# Nanobody swaps against an actinomycete core-binding domain

A loop phenylalanine is the only aromatic residue in this site on the core-binding (CB) domain-containing protein from Actinomycetes. Nearby lie a leucine-rich helix, a heavily charged helix and an arginine-bearing loop.

Target: MTEPQREQLAEAQAELLRALLAGGPTPSGFDPERLRVEADALLAKRRRVVAMLEPDARAELDDDFVQLFNEYARTNPRQVGTRAREDAAGFVEWARGQGRLERPRTRWWTFRRATGNGR

Starting nanobody: QVQLVESGGGMVQPGGSLRLSCAASGFTFDIDFNSWVRRAPGKGPEWVSTILKLTGLLYYADSVKGRFTISRDNAKNTLYLQMNSLKPEDTALYYCARVSLDETDGDLNFHWGQGTQVTVSS

Predicted complex (target, then binder):
């Protein structure tokens, strides 16, 4: 199967994919509480991957990581066709724009150790 | 790697029934949901039904509600579509799909079979 054929078939599921991955509305006739359980499990998977790909940001945010990531995710839902590295970089840039992470610059570089918990 | 093989298609008269199967083989991934999608001649693909992994929640397109039933046998790693009261407009190539957000690399993965033909005509 070619990539355009895969994309066309994926579009056939677009409503459900938006609900599960992109914060879209619950499809008609669907139990929103049960759908949210699935969507929350996917969010937790996404969050764990970002923590693995951006360990310095994870360590700096410490106890705030989960809350901040969930804020980011609500306004930046996972999109079909994006890579996990792009998602992780997007979170870090978003957090920097919020003033929650320092931007890398010419000032003295400080090594930061993990503070011992992710929550 | 995962291979998906659909079977159970064929020719049937209006009002008849067919049961489609989608067997998965190879290395098993953590799958978040399974779907059936169909493509009728000269038309774009149409989503038919989905079963969610965690809750087992079933979801159907309006065009097939009450006539089609999706189910899953986890022990056999097989997805099913029971199609009853078939109509000529159900004529299509039926694909199964498995969708996962991989916990290891975080990529959204789609796995598609090659399809099985269903033809409903007098």
């Amino acid at each position: 199967m070619t990539e355009p054929q895969r994309e066309q078939l994926a579009e056939a599921q677009a409503e459900l994919l938006r609900a599960l991955l992109a914060g879209g509305p619950t499809p008609s006739g669907f139990d929103p509480e049960r759908l949210r359980v699935e969507a929350d499990a996917l969010l937790a998977k996404r969050r764990r991957v970002v923590a693995m790909l951006e360990p310095d940001a994870r360590a700096e945010l410490d106890d705030d990581f989960v809350q901040l990531f969930n804020e980011y995710a609500r306004t930046n839902p996972r999109q079909v066709g994006t890579r996990a590295r792009e998602d992780a970089a997007g979170f870090v840039e978003w957090a920097r724009g919020q003033g929650r992470l320092e931007r890398p610059r010419t000032r003295w570089w400080t090594f930061r150790r993990a503070t011992g918990n992710g929550r | 790697q995962v291979q998906l093989v659909e079977s159970g298609g064929g020719m049937v008269q209006p009002g008849g029934s067919l049961r489609l199967s989608c067997a998965a083989s190879g290395f098993t991934f953590d799958i978040d949901f399974n779907s059936w999608v169909r493509r009728a001649p000269g038309k774009g693909p149409e989503w038919v039904s989905t079963i969610l992994k965690l809750t087992g929640l079933l979801y159907y397109a309006d065009s097939v509600k009450g006539r089609f039933t999706i189910s899953r046998d986890n022990a056999k790693n097989t997805l099913y579509l029971q199609m009853n009261s078939l109509k000529p407009e159900d004529t299509a190539l039926y694909y199964c799909a498995r969708v996962s957000l991989d916990e290891t690399d975080g990529d959204l993965n789609f796995h598609w079979g090659q399809g099985t033909q269903v033809t409903v005509s007098s």

All structures and binding changes here were computed, and none was measured. Numbering runs sequentially along each chain, without an antibody scheme.

At the start, the binder's CDR1 touched the leucine-rich helix and formed salt bridges to target K45. CDR2 met target F30, R34 and E38, CDR3 reached target L21 and R78, and the framework covered the target's N-terminal stretch. Each round was compared with the reference, meaning the best design so far, and only swaps that improved on it were kept.

## CDR3 and CDR1

In round 1, G106L decreased predicted affinity. The glycine backbone had hydrogen-bonded to target R78, whereas the variant could not be placed reliably. The loop may need glycine's flexibility or small size here.

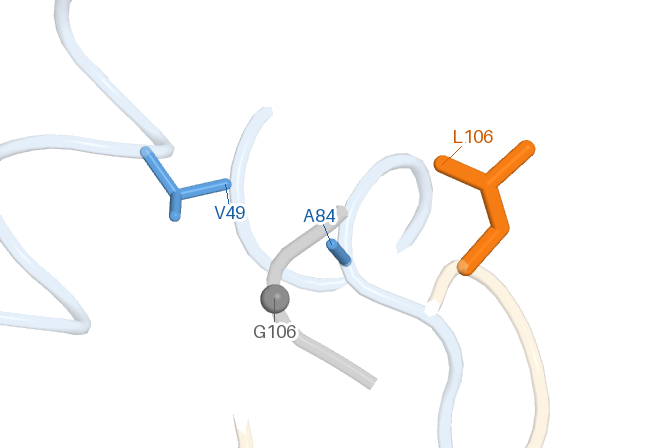
G106L laid onto the earlier pose near target V49 and A84, with the old residue gray, the new one orange and target residues blue. Each close-up shows one of several predicted models, with close polar atoms joined by dashes; the discussion ignores those that don't recur across predictions.

Round 2, T104R, left predicted binding about the same. Threonine had only grazed target M52 and arginine found no lasting partner, so little was lost or gained.

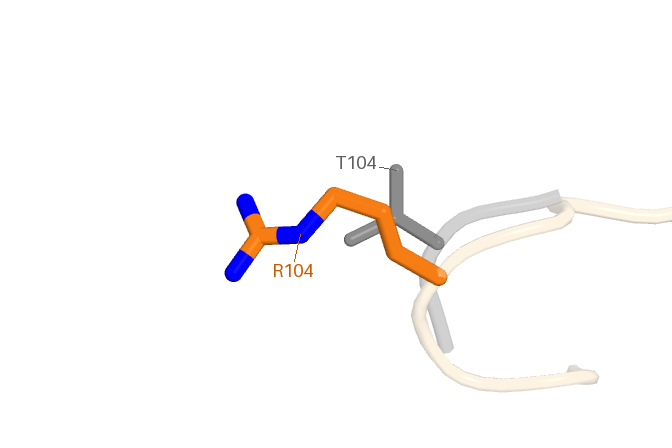
T104R, with the old binder laid onto the new pose and no target residue close enough to draw.

F33M, in round 3, made little difference to predicted affinity. Phenylalanine had rested against target L16, L17 and L20. Methionine kept L16 and L17, while binder L101 gained contact with target R46. A flexible hydrophobic chain apparently could stand in for the ring.

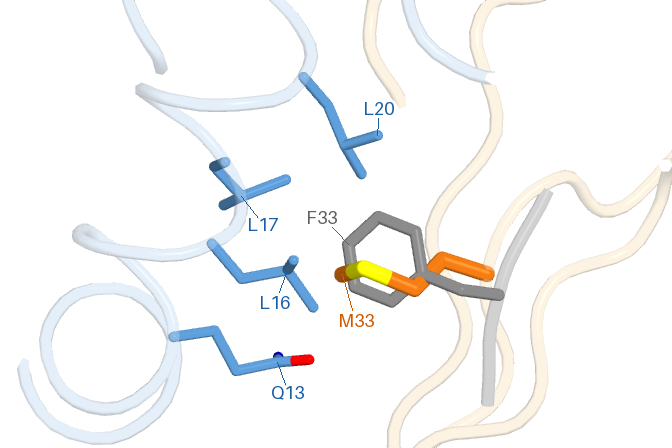
F33M beside target Q13, L16, L17 and L20.

## The leucines of CDR2 and CDR3

Round 4 brought L58P, and predicted binding held steady. Neither residue made persistent contact with the target, and the backbone seemingly tolerated proline's constraint.

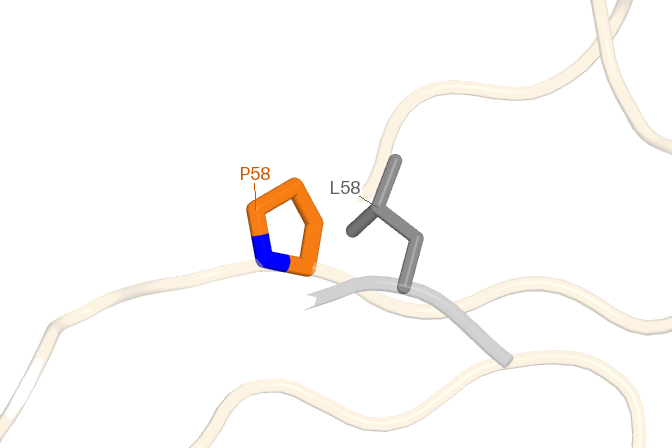
L58P, with no target residue near enough to show.

With L108I in round 5, predicted affinity was essentially unchanged. Isoleucine retained leucine's contact with target L21 and also reached target R78, while binder L101 met target R46. Those extra contacts brought no clear benefit.

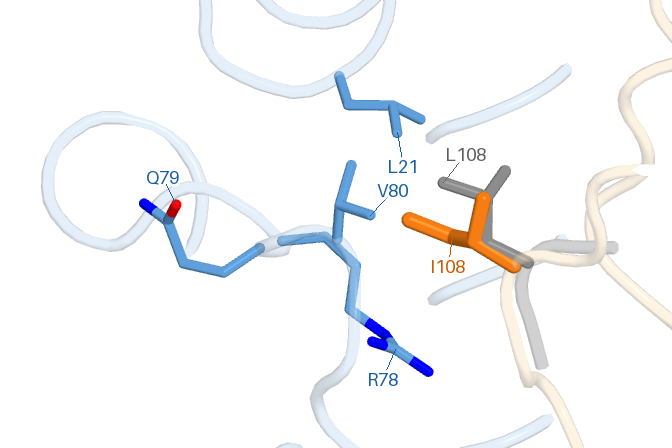
L108I among target L21, R78, Q79 and V80.

In round 6, L52H was predicted to weaken binding. Leucine had lain against target E38, but the histidine variant had no dependable placement. A polar ring may be a poor fit near target L20, F30 and L35.

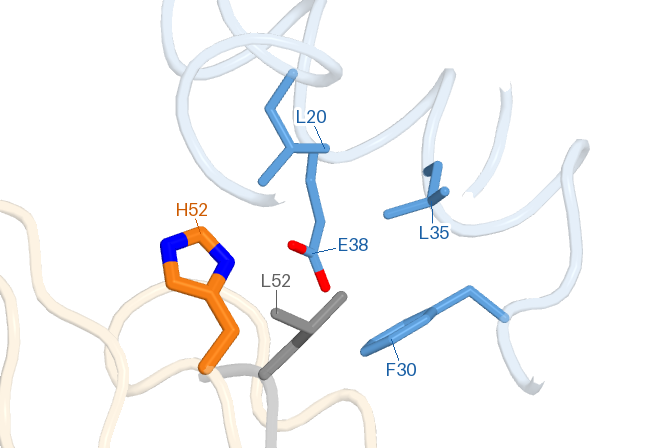
L52H with target L20, F30, L35 and E38.

L108Y made a poorer predicted binder in round 7. Leucine had touched target L21, while the variant's position was too uncertain to assign contacts. Since isoleucine was tolerated, tyrosine's bulk or hydroxyl was a plausible cause.

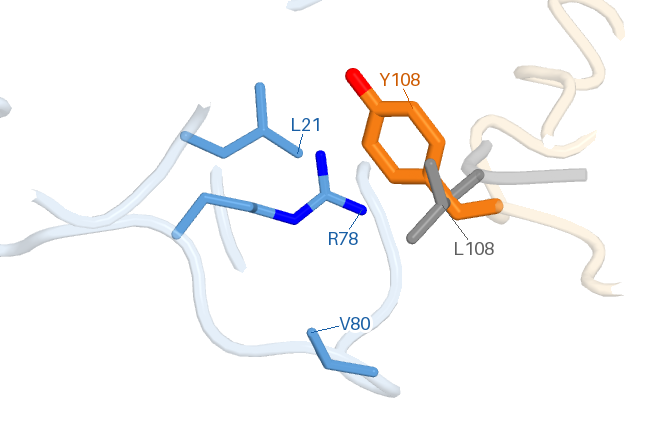
L108Y near target L21, R78 and V80.

Round 8, L58I, had no appreciable effect on predicted binding. Like leucine, isoleucine made no stable target contact. Binder V37 lost touch with target Q13, and binder F110 with target A10, at no evident cost.

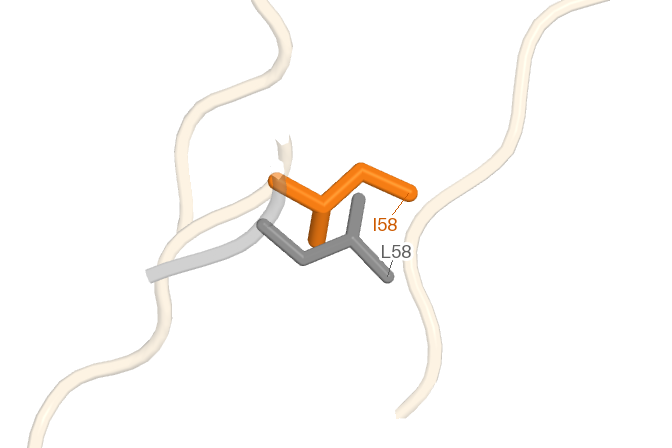
L58I, with no target residue within drawing range.

In round 9, L101F increased predicted affinity and gave a new reference. Leucine had merely brushed target L42, K45 and R46. The pose shifted, and phenylalanine settled against target L21, R78 and V80. An aromatic ring can cover aliphatic side chains and lie along an arginine, which probably suited this patch.

Elsewhere, binder F33 gained target Q13, and binder L54 gained target A41 and L42. Binder D32 lost its contact with target L42 and its salt bridge to target K45, and binder V37 left target Q13. The benefit may therefore have reflected the whole rearrangement.

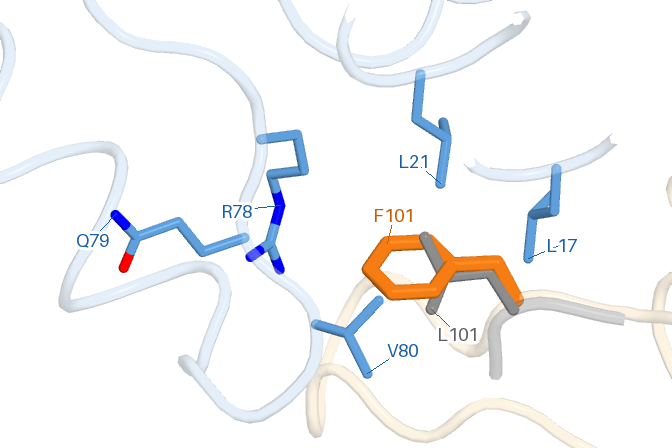
L101F with target L17, L21, R78, Q79 and V80, the old binder laid onto the new pose.

## The charged helix and the arginine-bearing loop

Round 10's T55E variant was predicted to bind more weakly than the L101F reference. Threonine had nestled against target V37 and E38, hydrogen-bonding to E38 through both backbone and side chain. Glutamate traded all that for a salt bridge to target R34, possibly because target E38 repelled it. The pose moved, restoring binder D32's contacts but separating binder F33, T50 and L54 from target Q13, F30 and A41, respectively.

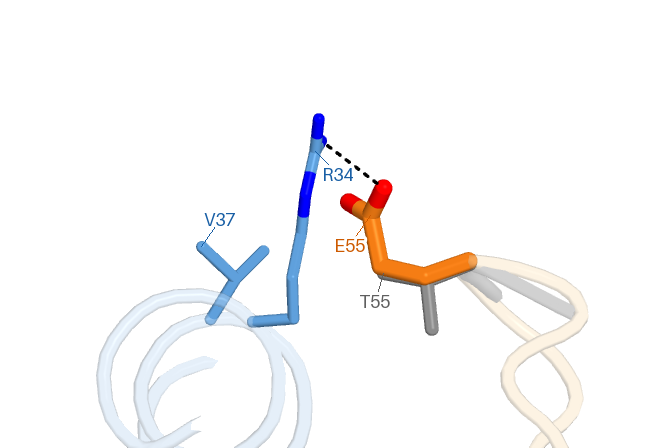
T55E near target R34 and V37, the old binder laid onto the new pose.

Predicted affinity hardly moved with D105H in round 11. Both residues only skimmed target G81, T82 and R83, suggesting that the negative charge contributed little here.

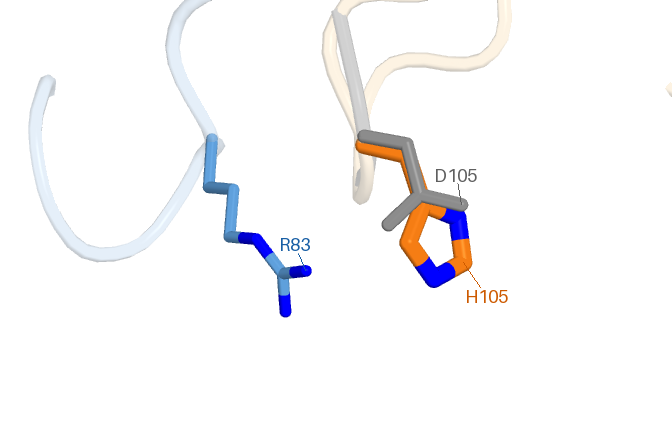
D105H beside target R83.

In round 12, Y59M sharply decreased predicted affinity. In the reference, tyrosine lay against target F30, R34 and L35 and hydrogen-bonded to the L35 backbone. Methionine still touched target F30 and L35 but lost R34 and the hydrogen bond. The broad ring, its hydroxyl or both probably anchored this side of the interface.

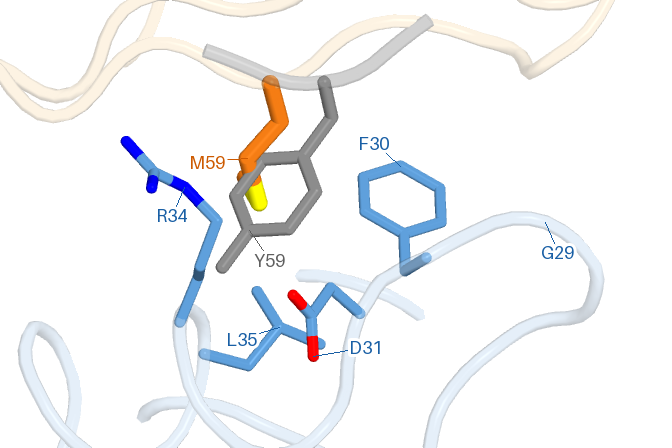
Y59M with target G29, F30, D31, R34 and L35.

D105W, in round 13, was predicted to bind about as tightly as the reference. Tryptophan leaned on target R83, which aspartate had scarcely reached, but the added contact gave no clear advantage.

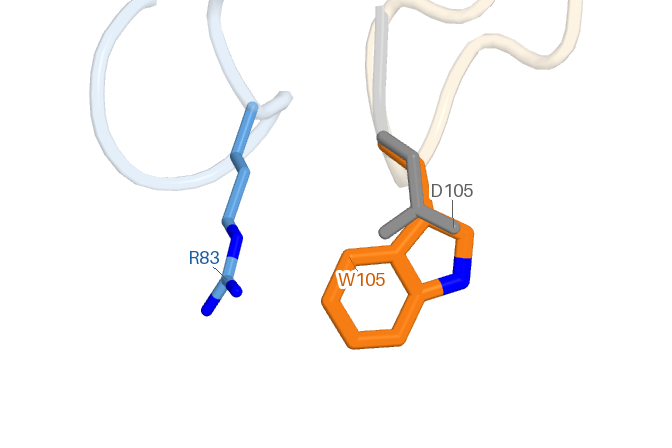
D105W next to target R83.

Round 14, E103R, produced a poorer predicted binder. Glutamate had touched target V49, formed a salt bridge with target R78, and hydrogen-bonded through its backbone to target R78 and A84. It also sat near the like-charged target D87, yet arginine found no steady partner at all.

In the shifted pose, binder I31, V99 and D107 gained contacts, while binder F33, T50 and L54 lost some. Repulsion from target R78 may have dislodged the loop.

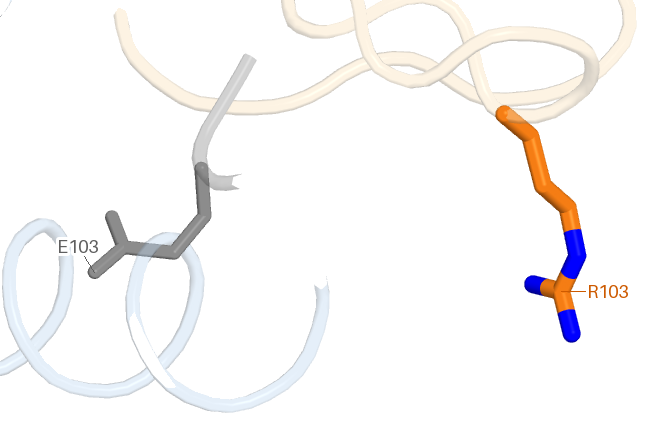
E103R, the old binder laid onto the new pose, with no target residue close enough to draw.

T55Y was predicted to weaken binding in round 15. Tyrosine kept threonine's contact with target V37 but lost every interaction with target E38. Glutamate had lost those too, which suggests that a small hydrogen-bonding residue fitted this spot.

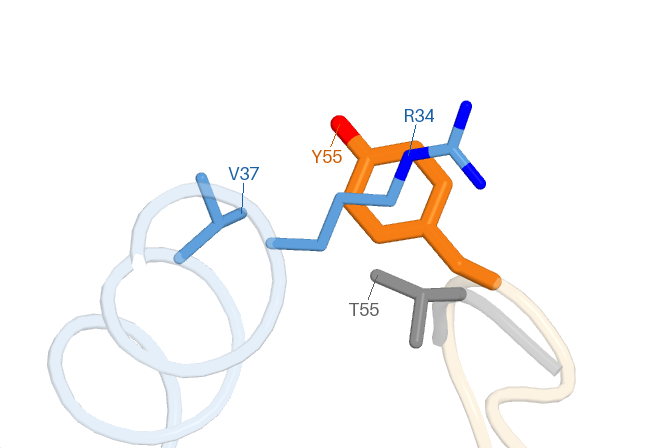
T55Y by target R34 and V37, the old binder laid onto the new pose.

## The leucine-rich helix and the CDR3 tip

In round 16, the F33I variant was predicted to bind more tightly and became the reference, now L101F+F33I. Phenylalanine had contacted target Q13, L16, L17 and L20. Isoleucine kept only L16 and L17, and binder L54 lost its backbone hydrogen bond to target E38, so the contacts did not explain the gain. A compact, branched chain may have fitted better than a ring or a flexible methionine, although methionine was tried before L101F.

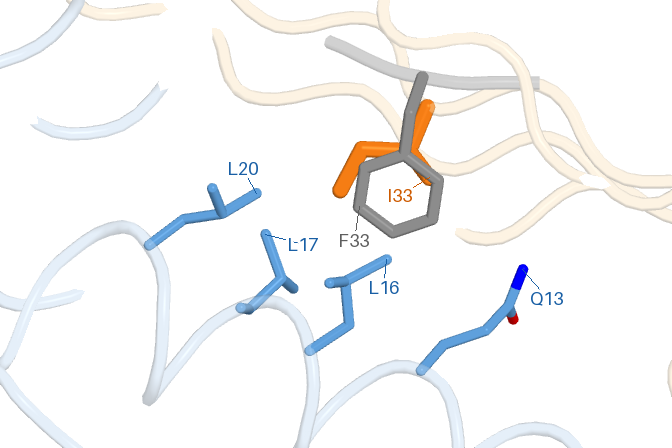
F33I against target Q13, L16, L17 and L20.

T104D increased predicted affinity in round 17 and was kept. Threonine had shared a backbone-to-backbone hydrogen bond with target A84, whereas aspartate made only glancing contact with target R83 and A84. Meanwhile, binder L108 gained target A14 and binder W112 gained target A10. Attraction to target R83 may have helped, but no salt bridge appeared and T104R had been neutral in the earlier pose, so the cause remained uncertain.

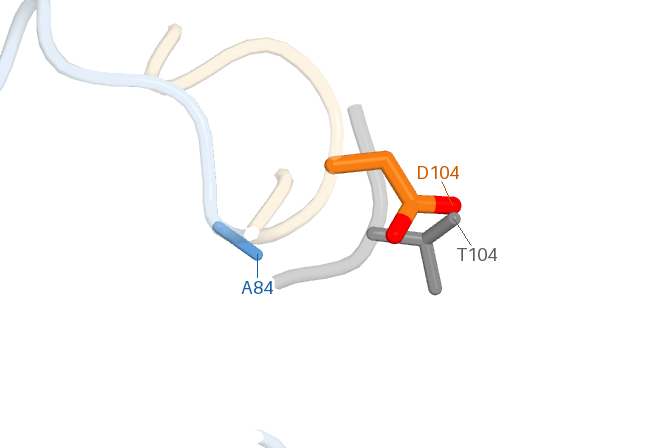
T104D beside target A84.

## The whole interface

The best design overall was F33I+L101F+T104D, a far better predicted binder than the start, with a confidently modelled interface.

Final nanobody: QVQLVESGGGMVQPGGSLRLSCAASGFTFDIDINSWVRRAPGKGPEWVSTILKLTGLLYYADSVKGRFTISRDNAKNTLYLQMNSLKPEDTALYYCARVSFDEDDGDLNFHWGQGTQVTVSS

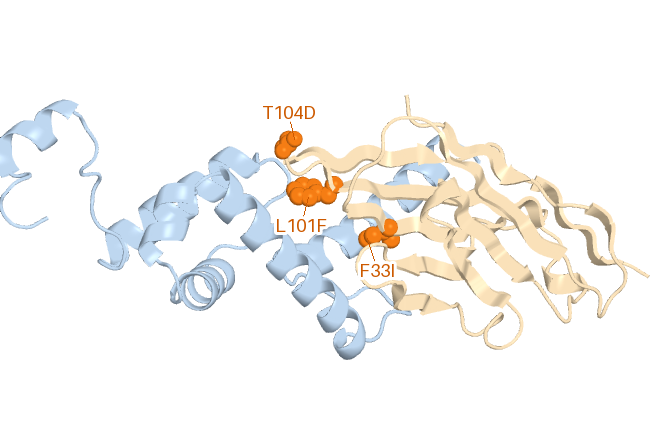
The final complex, with the target pale blue, the binder pale orange and the side chains of F33I, L101F and T104D as orange spheres.

The predictions favor hydrophobic side chains of the appropriate shape, supported by specific polar bonds. In CDR2, that means tyrosine at 59 for target F30, R34 and L35, with threonine at 55 and leucine at 52 for target E38. In CDR1, isoleucine at 33 suits the target's L16, L17 and L20, all of which it touched in the final model.

In CDR3, they favor phenylalanine at 101 against target L21, R78 and V80, aspartate at 104, glycine at 106 and an aliphatic residue at 108. Glutamate suits 103, where its salt bridge ran to target R78 earlier and to target K45 in the final model. Binder positions 58 and 105 tolerated the swaps tried without benefiting.

The predictions argue most strongly against giving up the tyrosine at 59. They also disfavor histidine at 52, glutamate or tyrosine at 55, arginine at 103, leucine at 106 and tyrosine at 108.